# A nanobody against a helical surface of a Phyllobacterium phasin domain protein

A surface that mixes hydrocarbon and charge poses a chemical problem: a binder must cover the nonpolar side chains without stripping water from polar groups that it cannot pair. The largely helical site on this phasin domain-containing protein from Phyllobacterium was such a surface, with leucine, isoleucine and phenylalanine lying among aspartate, arginine, glutamine and threonine.

Target sequence, possibly one domain of the protein: MAIDWITTLQEQADFATQIAEDVNQTLDLPDLTPGQASRLYRTVEQGAQTFDRIIDEMEQHDLDVSLTAAAETIADVWTNLSVATANKVRVLQGLAPIEFPRSKDEA

Starting nanobody (VHH): QLQLVESGGGLVQAGGSMRLSCAASGFGLILEMGWHRQAPGKQRELVAKIDLFSIDYDDSVKGRFTISRDNTKNTVYLQMNSLKVEDTAVYYCAALSVLSPDGELYWGQGTQVTVSS

The predicted pose of the binder on its target:
């Protein structure tokens, strides 16, 4: 058995939870600059893309479909962070926040 | 107040092992942490770095050094095995925080690693 995907997804869920806590704390800072918010947004986007690549690799190994549902829950955490950070950048630039499609609909 | 505190350096015989630690405090979200080293008469060079999902090593340390991160404590470790005399250097911890001015790295004070034959 080359890769333990259950353990991998557990680690990814823990990581996403920790990032979400840190991102939300950062978004609440009163002196956050547009540049800092933009860096946060790009980091969240990179994290989401990295998680998508992990899921793509998992699916290439023909693994249990039940793992896909767990992975989608983690992906939703990344999507919510992407929306929150993108809207923070918009608000700091004087724009109104916008609603994005949620979940598995392609961004 | 942003601070990086290194520990774990010292003297070790060739073939031996040593573990360096670097704890970050006062940072917001830390995007990247890593280790650089500067040997006598040489430029500071990257040894290993870790960001959200990727790890990168200098070719000279691949297979001998391992970087890891304790996500709950913003601490990074460098496990150095099969040490060689040419690994002798001051090892510096570096971090990139989302709050870093202009995306600049923050640096620790450095810790000496000396490998004797």
């Amino acid at each position: 058995m080359a890769i333990d995907w259950i353990t991998t997804l557990q680690e990814q869920a823990d990581f996403a939870t920790q990032i979400a806590e840190d991102v939300n704390q950062t978004l609440d800072l009163p002196d956050l600059t547009p540049g800092q918010a933009s860096r946060l947004y790009r980091t969240v986007e990179q994290g989401a893309q990295t998680f998508d690549r992990i899921i793509d690799e998992m699916e290439q190994h023909d693994l249990d479909v039940s793992l896909t549902a767990a992975a989608e829950t983690i992906a939703d955490v990344w999507t919510n962070l992407s929306v929150a950070t993108a809207n923070k950048v918009r608000v700091l630039q004087g724009l109104a926040p916008i609603e994005f499609p949620r979940s598995k609909d392609e961004a | 107040q942003l601070q990086l505190v290194e520990s774990g350096g010292g003297l070790v015989q060739a073939g031996g092992s040593m573990r360096l630690s670097c704890a970050a405090s006062g940072f917001g979200l830390i995007l990247e942490m890593g280790w650089h080293r500067q040997a006598p008469g040489k430029q500071r060079e990257l040894v290993a770095k870790i960001d959200l999902f990727s790890i990168d090593y200098d070719d000279s340390v691949k297979g001998r050094f391992t970087i890891s991160r304790d996500n709950t404590k913003n601490t990074v470790y460098l496990q150095m095995n099969s040490l060689k005399v040419e690994d002798t250097a001051v090892y510096y911890c570096a971090a990139l925080s989302v709050l870093s001015p202009d995306g600049e790295l923050y640096w620790g004070q450095g810790t000496q690693v000396t490998v004797s034959s």

All structures and outcomes described here were predicted by computation, and none was measured. Residues were numbered sequentially along each chain, without an antibody numbering scheme. A script chose the changes and applied them to the baseline, meaning the best design up to that point.

## CDR1 and the CDR3 loop

The first variant combined L29N in CDR1 with L99F in CDR3. Binder L29 had rested against target D22, while L99 had touched the target's own L29 and made a backbone hydrogen bond to target Q36. The variant scored far below the baseline. It could not be placed reliably on the target, so contacts offered no explanation.

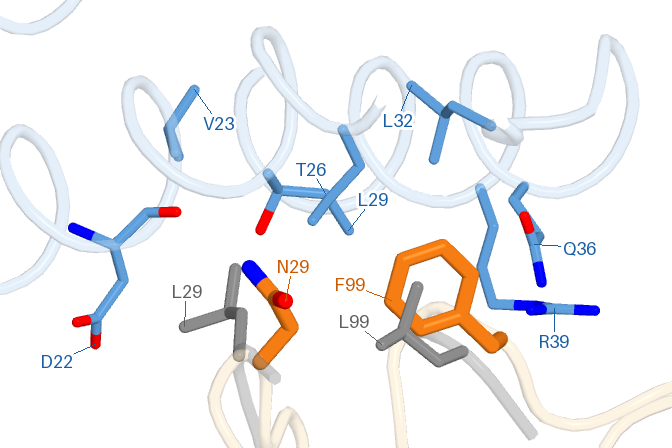
L29N and L99F laid onto the earlier design's pose near target D22, L29 and Q36, with old side chains gray, new ones orange and target residues blue. Dashes in these pictures mark polar contacts in a single prediction; the text follows the consensus of the predictions, so the two can differ.

L31Y replaced a leucine lying against target R39 and T43, and D102R replaced an aspartate that grazed R39. Computed binding went down. No dependable pose emerged, although an arginine brought near R39 might have been repelled by it.

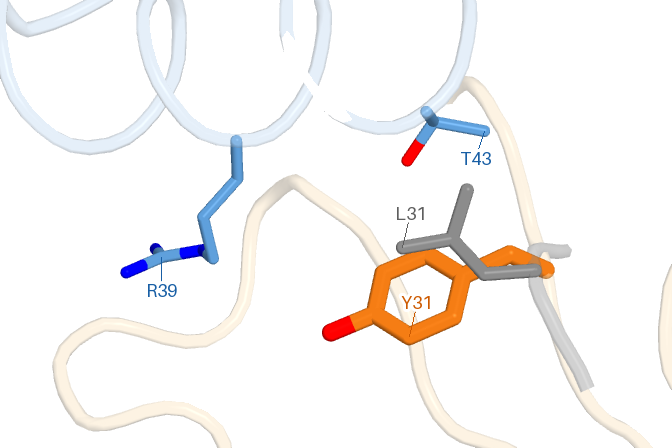
Binder change L31Y beside target R39 and T43.

L29Y and L99T again altered the binder leucines that met target D22 and target L29 and Q36, respectively. This pair scored far below the baseline, and its placement was uncertain. Threonine may have offered too little nonpolar surface, or tyrosine may have fitted poorly.

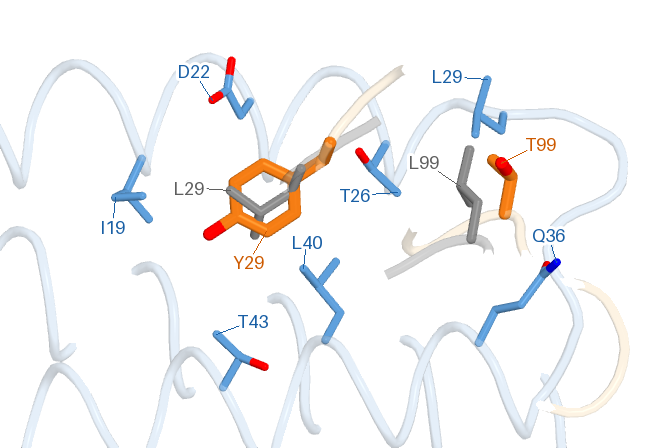
L29Y and L99T among target I19, D22, L29, Q36 and L40.

The next variant paired L29S, at the contact with target D22, with S100F, at a serine that made a backbone hydrogen bond to target R39. Computed binding dropped sharply. Without a trustworthy structure, the loss of hydrocarbon in CDR1 could not be separated from the added bulk in CDR3.

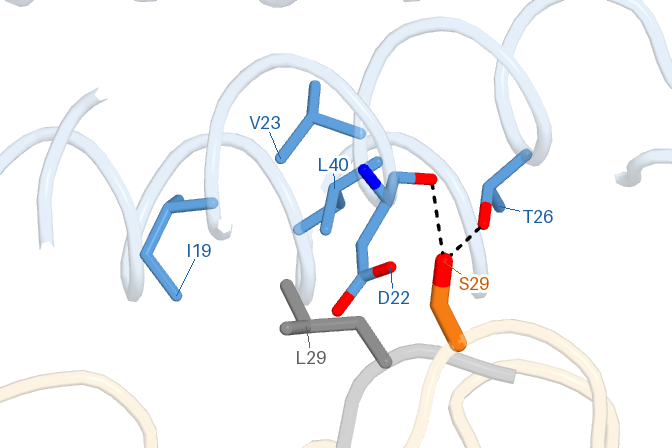
L29S with target I19, D22, V23, T26 and L40.

L29V and L31I put beta-branched side chains where leucines had touched target D22 and target R39 and T43, respectively. The variant scored about level with the baseline and was not kept. Binder V29 reached target V23 and L40 as well as D22, whereas I31 only brushed R39 and T43. A gain at one position may have offset a loss at the other.

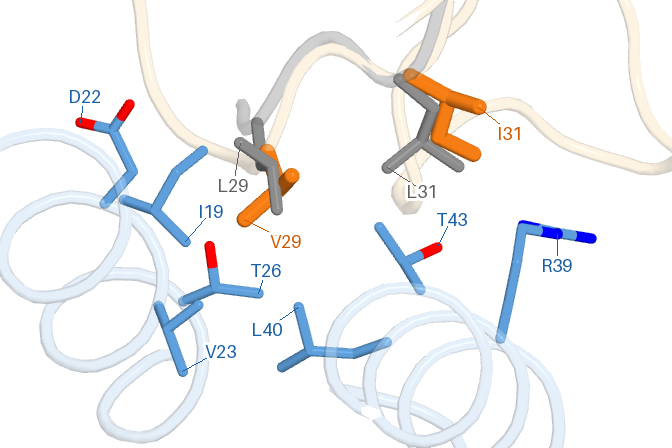
L29V and L31I facing target D22, V23, R39, L40 and T43.

## CDR3 along target Q36 and R39, and CDR2 at F15

V98F and S100Y changed two binder residues that made backbone hydrogen bonds to target R39; V98 had also nestled against R39 and L40. Computed binding went down steeply, and no reliable pose was found. Two large rings could plausibly have held the loop too far from the helix for those bonds to form.

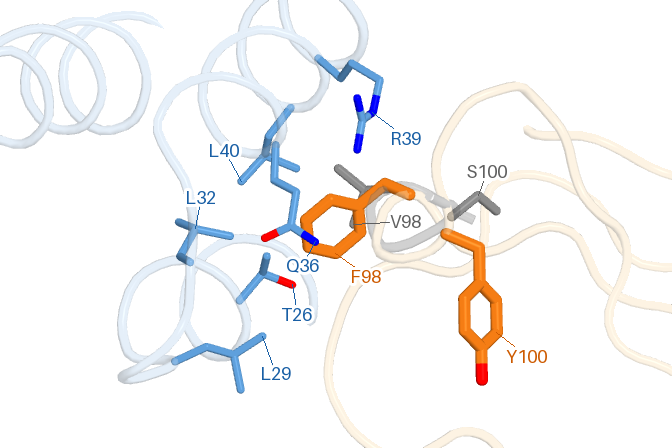
V98F and S100Y near target Q36, R39 and L40.

V98Y altered the same valine, together with L52F at a CDR2 leucine that touched target F15. The result lay far below the baseline. The geometry was again unresolved, but both variants with a ring at binder position 98 had fared badly, which suggested limited room there.

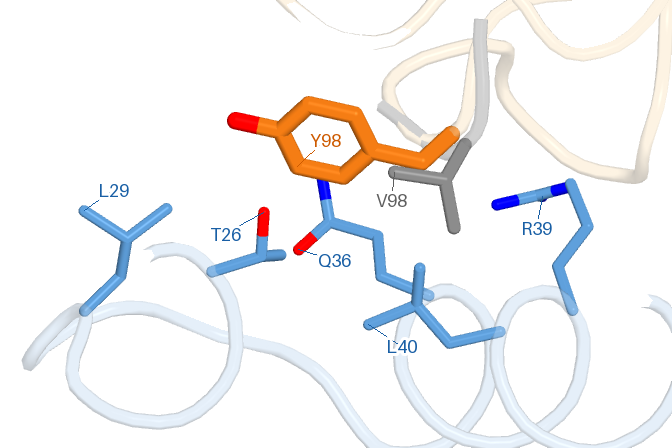
V98Y beside target T26, Q36, R39 and L40.

L99Y and D102Y placed tyrosines at the contact with target L29 and Q36 and at the glancing contact with target R39. This variant also scored far below the baseline, with no credible placement. As with L99F, a flat ring may have been a poor substitute for branched leucine, though neither change was tested alone.

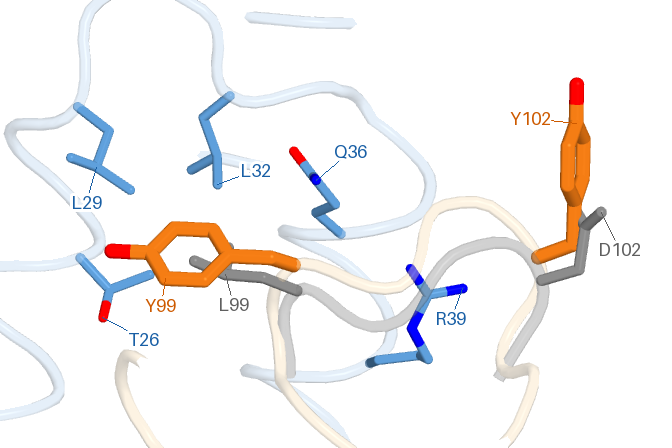
L99Y and D102Y with target L29, L32, Q36 and R39.

## CDR1 opposite target D22

Still on the starting sequence, L29F changed the leucine against target D22, and D51T changed a CDR2 aspartate that lightly touched target Q46. Computed binding went up greatly, and both changes entered the baseline. Binder F29 kept the D22 contact and added target I19 and L40, while T51 made no consistent contact. The ring probably helped by spanning nonpolar side chains on two helical segments, although removing the aspartate's charge could also have contributed.

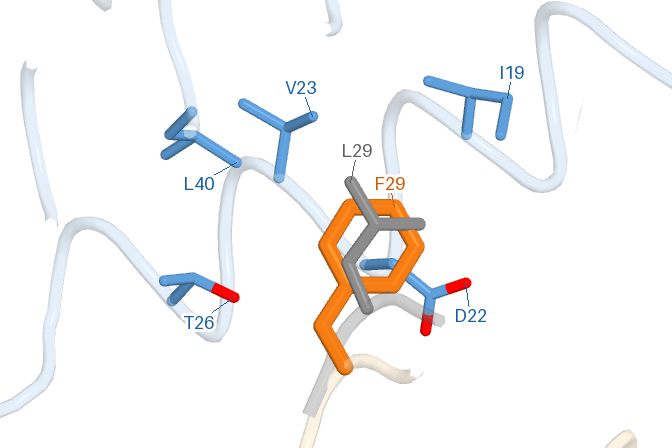
L29F among target I19, D22, V23, T26 and L40.

F29L restored leucine where the ring had met target I19, D22 and L40, and L105P changed a binder residue with no lasting target contact. The variant scored below the new baseline. Binder L29 touched only D22, and P105 stayed out of the interface. Because T51 was still present, the result supported a role for the ring, with the caveat that proline might have disturbed CDR3.

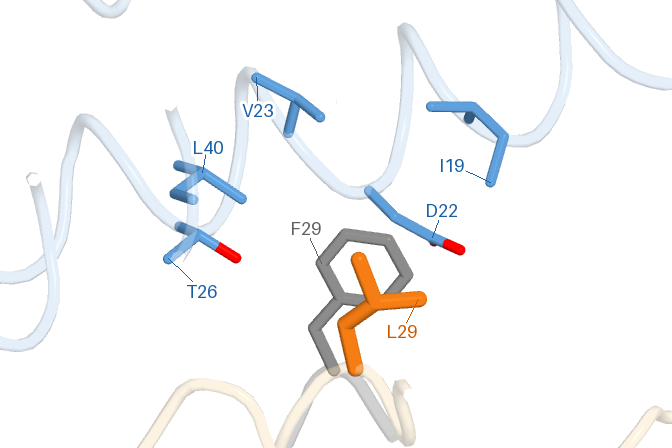
F29L opposite target I19, D22 and L40.

## The surroundings of target R39 and L29

S100E and G103D introduced acids near target R39, which had shared a backbone hydrogen bond with S100 and had only marginal contact with G103. Computed binding went down. Binder D103 formed a salt bridge with R39, but E100 lost the hydrogen bond and scarcely reached the arginine. The new charge pair apparently did not make up for the lost bond or for the flexibility of glycine.

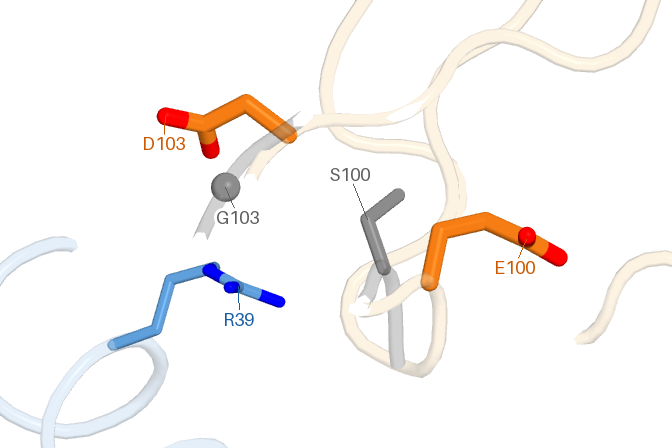
S100E and G103D around target R39.

L31Y was next combined with L99H, replacing the leucine on target R39 and T43 and the leucine at target L29 and Q36. The combination scored far below the baseline. Binder Y31 lay against R39, L40 and T43 and hydrogen-bonded to the L40 backbone, while H99 only skimmed its former partners. Binder F29 gained target V23 and V98 gained target T26, but V98 lost both its L40 contact and its backbone bond to R39. Tyrosine may have gained its contacts at the expense of CDR3, or histidine may have loosened that loop directly.

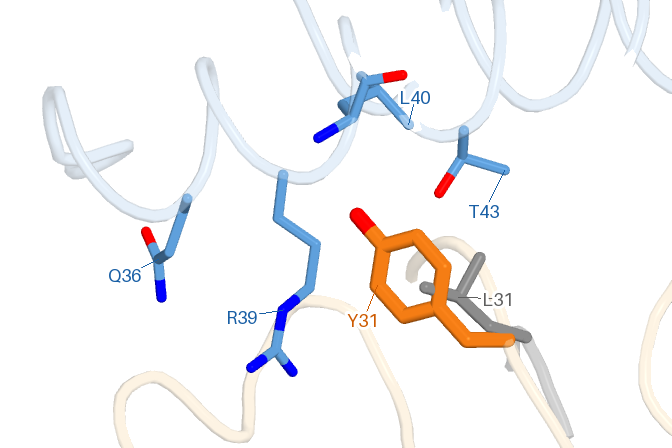
L31Y alongside target Q36, R39, L40 and T43.

F29L and L99S shortened the side chain on target I19, D22 and L40 and the one on target L29. A large fall in computed binding followed. No pose could be assigned with confidence, but removing nonpolar surface from two loops at once was a plausible cause.

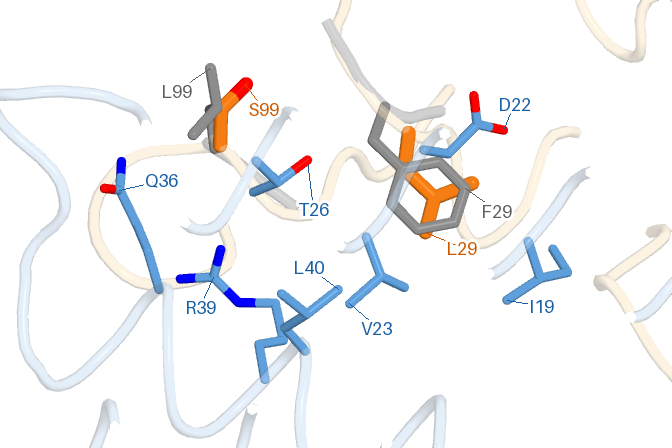
F29L and L99S with target I19, D22, Q36 and L40.

S97R changed a serine at the fringe of target R39, and L99D changed the leucine at target L29 and Q36. The variant scored far below the baseline and had no well-defined placement. On chemical grounds, either a positive charge beside R39 or a carboxylate against the target's leucine could have been costly.

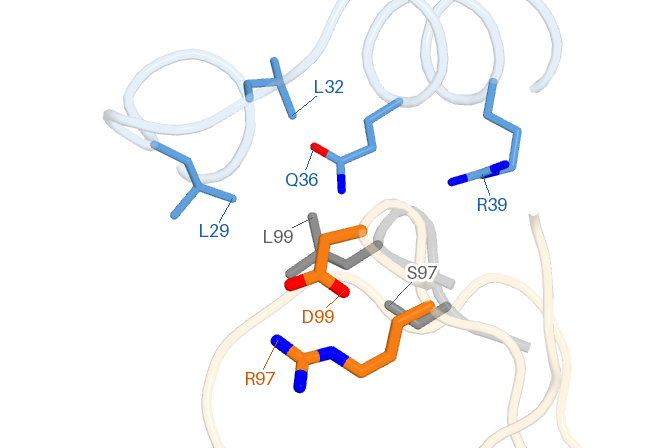
S97R and L99D near target L29, L32, Q36 and R39.

L99S changed that binder leucine again, this time with D102K at the aspartate bordering target R39. Computed binding went down. Binder S99 retained the backbone bond to Q36 but lost the contact with target L29, K102 remained peripheral to R39, and binder F29 no longer lay against target I19. The backbone bond thus seemed insufficient without the leucine side chain, although the charge reversal may have shared the cost.

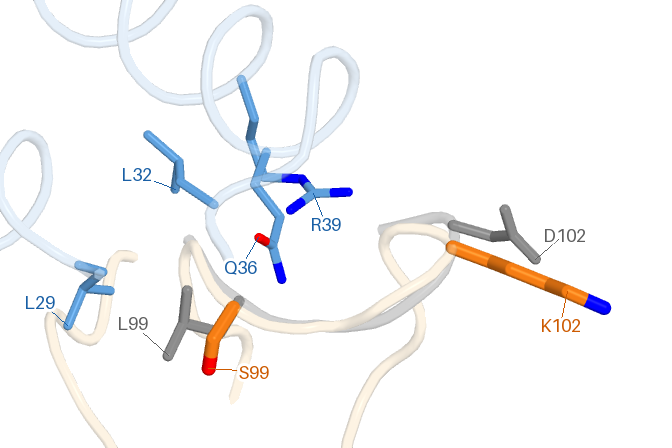
L99S and D102K beside target L29, Q36 and R39.

## CDR2 and the flanks of CDR3

L52M replaced a leucine that touched target F15 and I19 in this baseline, and D102E lengthened the acid at the edge of target R39. The pair scored far below the baseline. Binder M52 kept both contacts and added target T43, while E102 still only grazed R39. Binder F29 also gained T43, and binder F53 exchanged T43 for target T50. These modest rearrangements did not explain so large a loss.

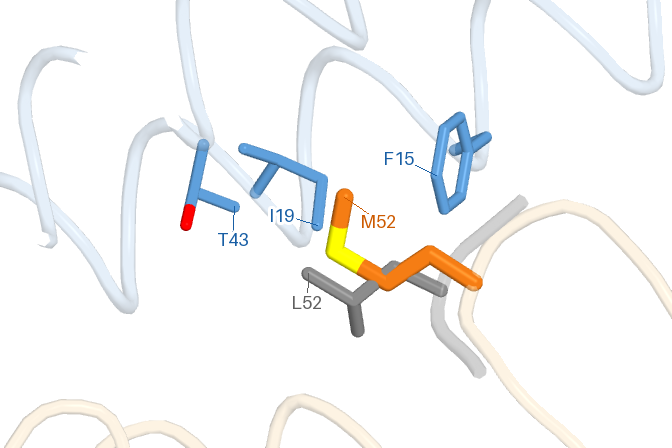
L52M with target F15, I19 and T43.

L96F changed a leucine with no persistent target contact, and S97P changed the neighbouring serine, which brushed target R39. Computed binding went up, and the variant became the baseline. Binder F96 settled against R39, P97 remained in light contact with it, and binder L99 now also pressed against target Q36. An aromatic ring can interact favorably with arginine, and proline may have stiffened the loop in a suitable shape, but their contributions were not separated.

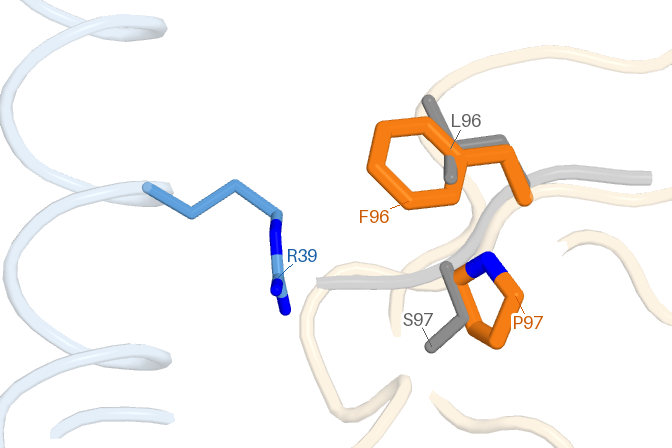
L96F and S97P next to target R39.

## The assembled interface

The best design carried L29F, D51T, L96F and S97P. It scored far above the starting nanobody, and its interface was predicted with moderate confidence.

Final sequence: QLQLVESGGGLVQAGGSMRLSCAASGFGFILEMGWHRQAPGKQRELVAKITLFSIDYDDSVKGRFTISRDNTKNTVYLQMNSLKVEDTAVYYCAAFPVLSPDGELYWGQGTQVTVSS

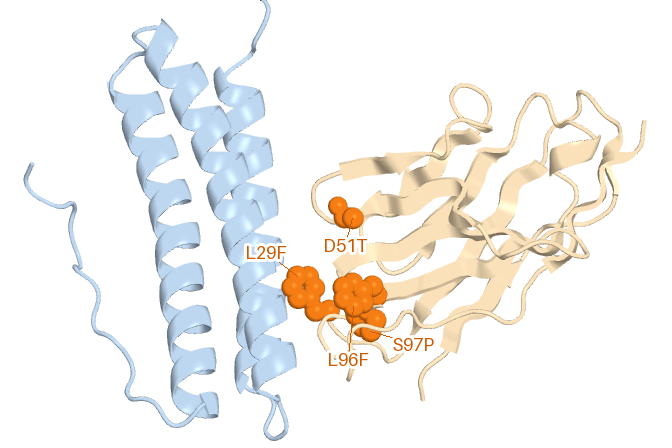
The whole final complex, with the target pale blue, the binder pale orange and the side chains that differ from the start as orange spheres.

The predictions favored a binder that laid nonpolar side chains across the helices while CDR3 kept its backbone hydrogen bonds to target Q36 and R39. Since changes always came in pairs, each positional preference remained an inference. In CDR1, the favored residues were phenylalanine at 29, spanning target I19, D22 and L40, and leucine at 31, against R39 and T43. In CDR2, L52 met target I19, and F53, which was never varied, covered target F15, T43, Q46 and G47.

In CDR3, the predictions favored phenylalanine at 96 against target R39 together with proline at 97, followed by a compact valine at 98, a leucine at 99 reaching target L29, and a small serine at 100. They disfavored variants with aromatic rings at binder positions 98 to 100, polar or charged replacements for L99, tyrosine at 31, or substitutions at L52 or D102. Even a new salt bridge or hydrogen bond came with lower computed binding when a CDR3 backbone bond to target R39 was lost.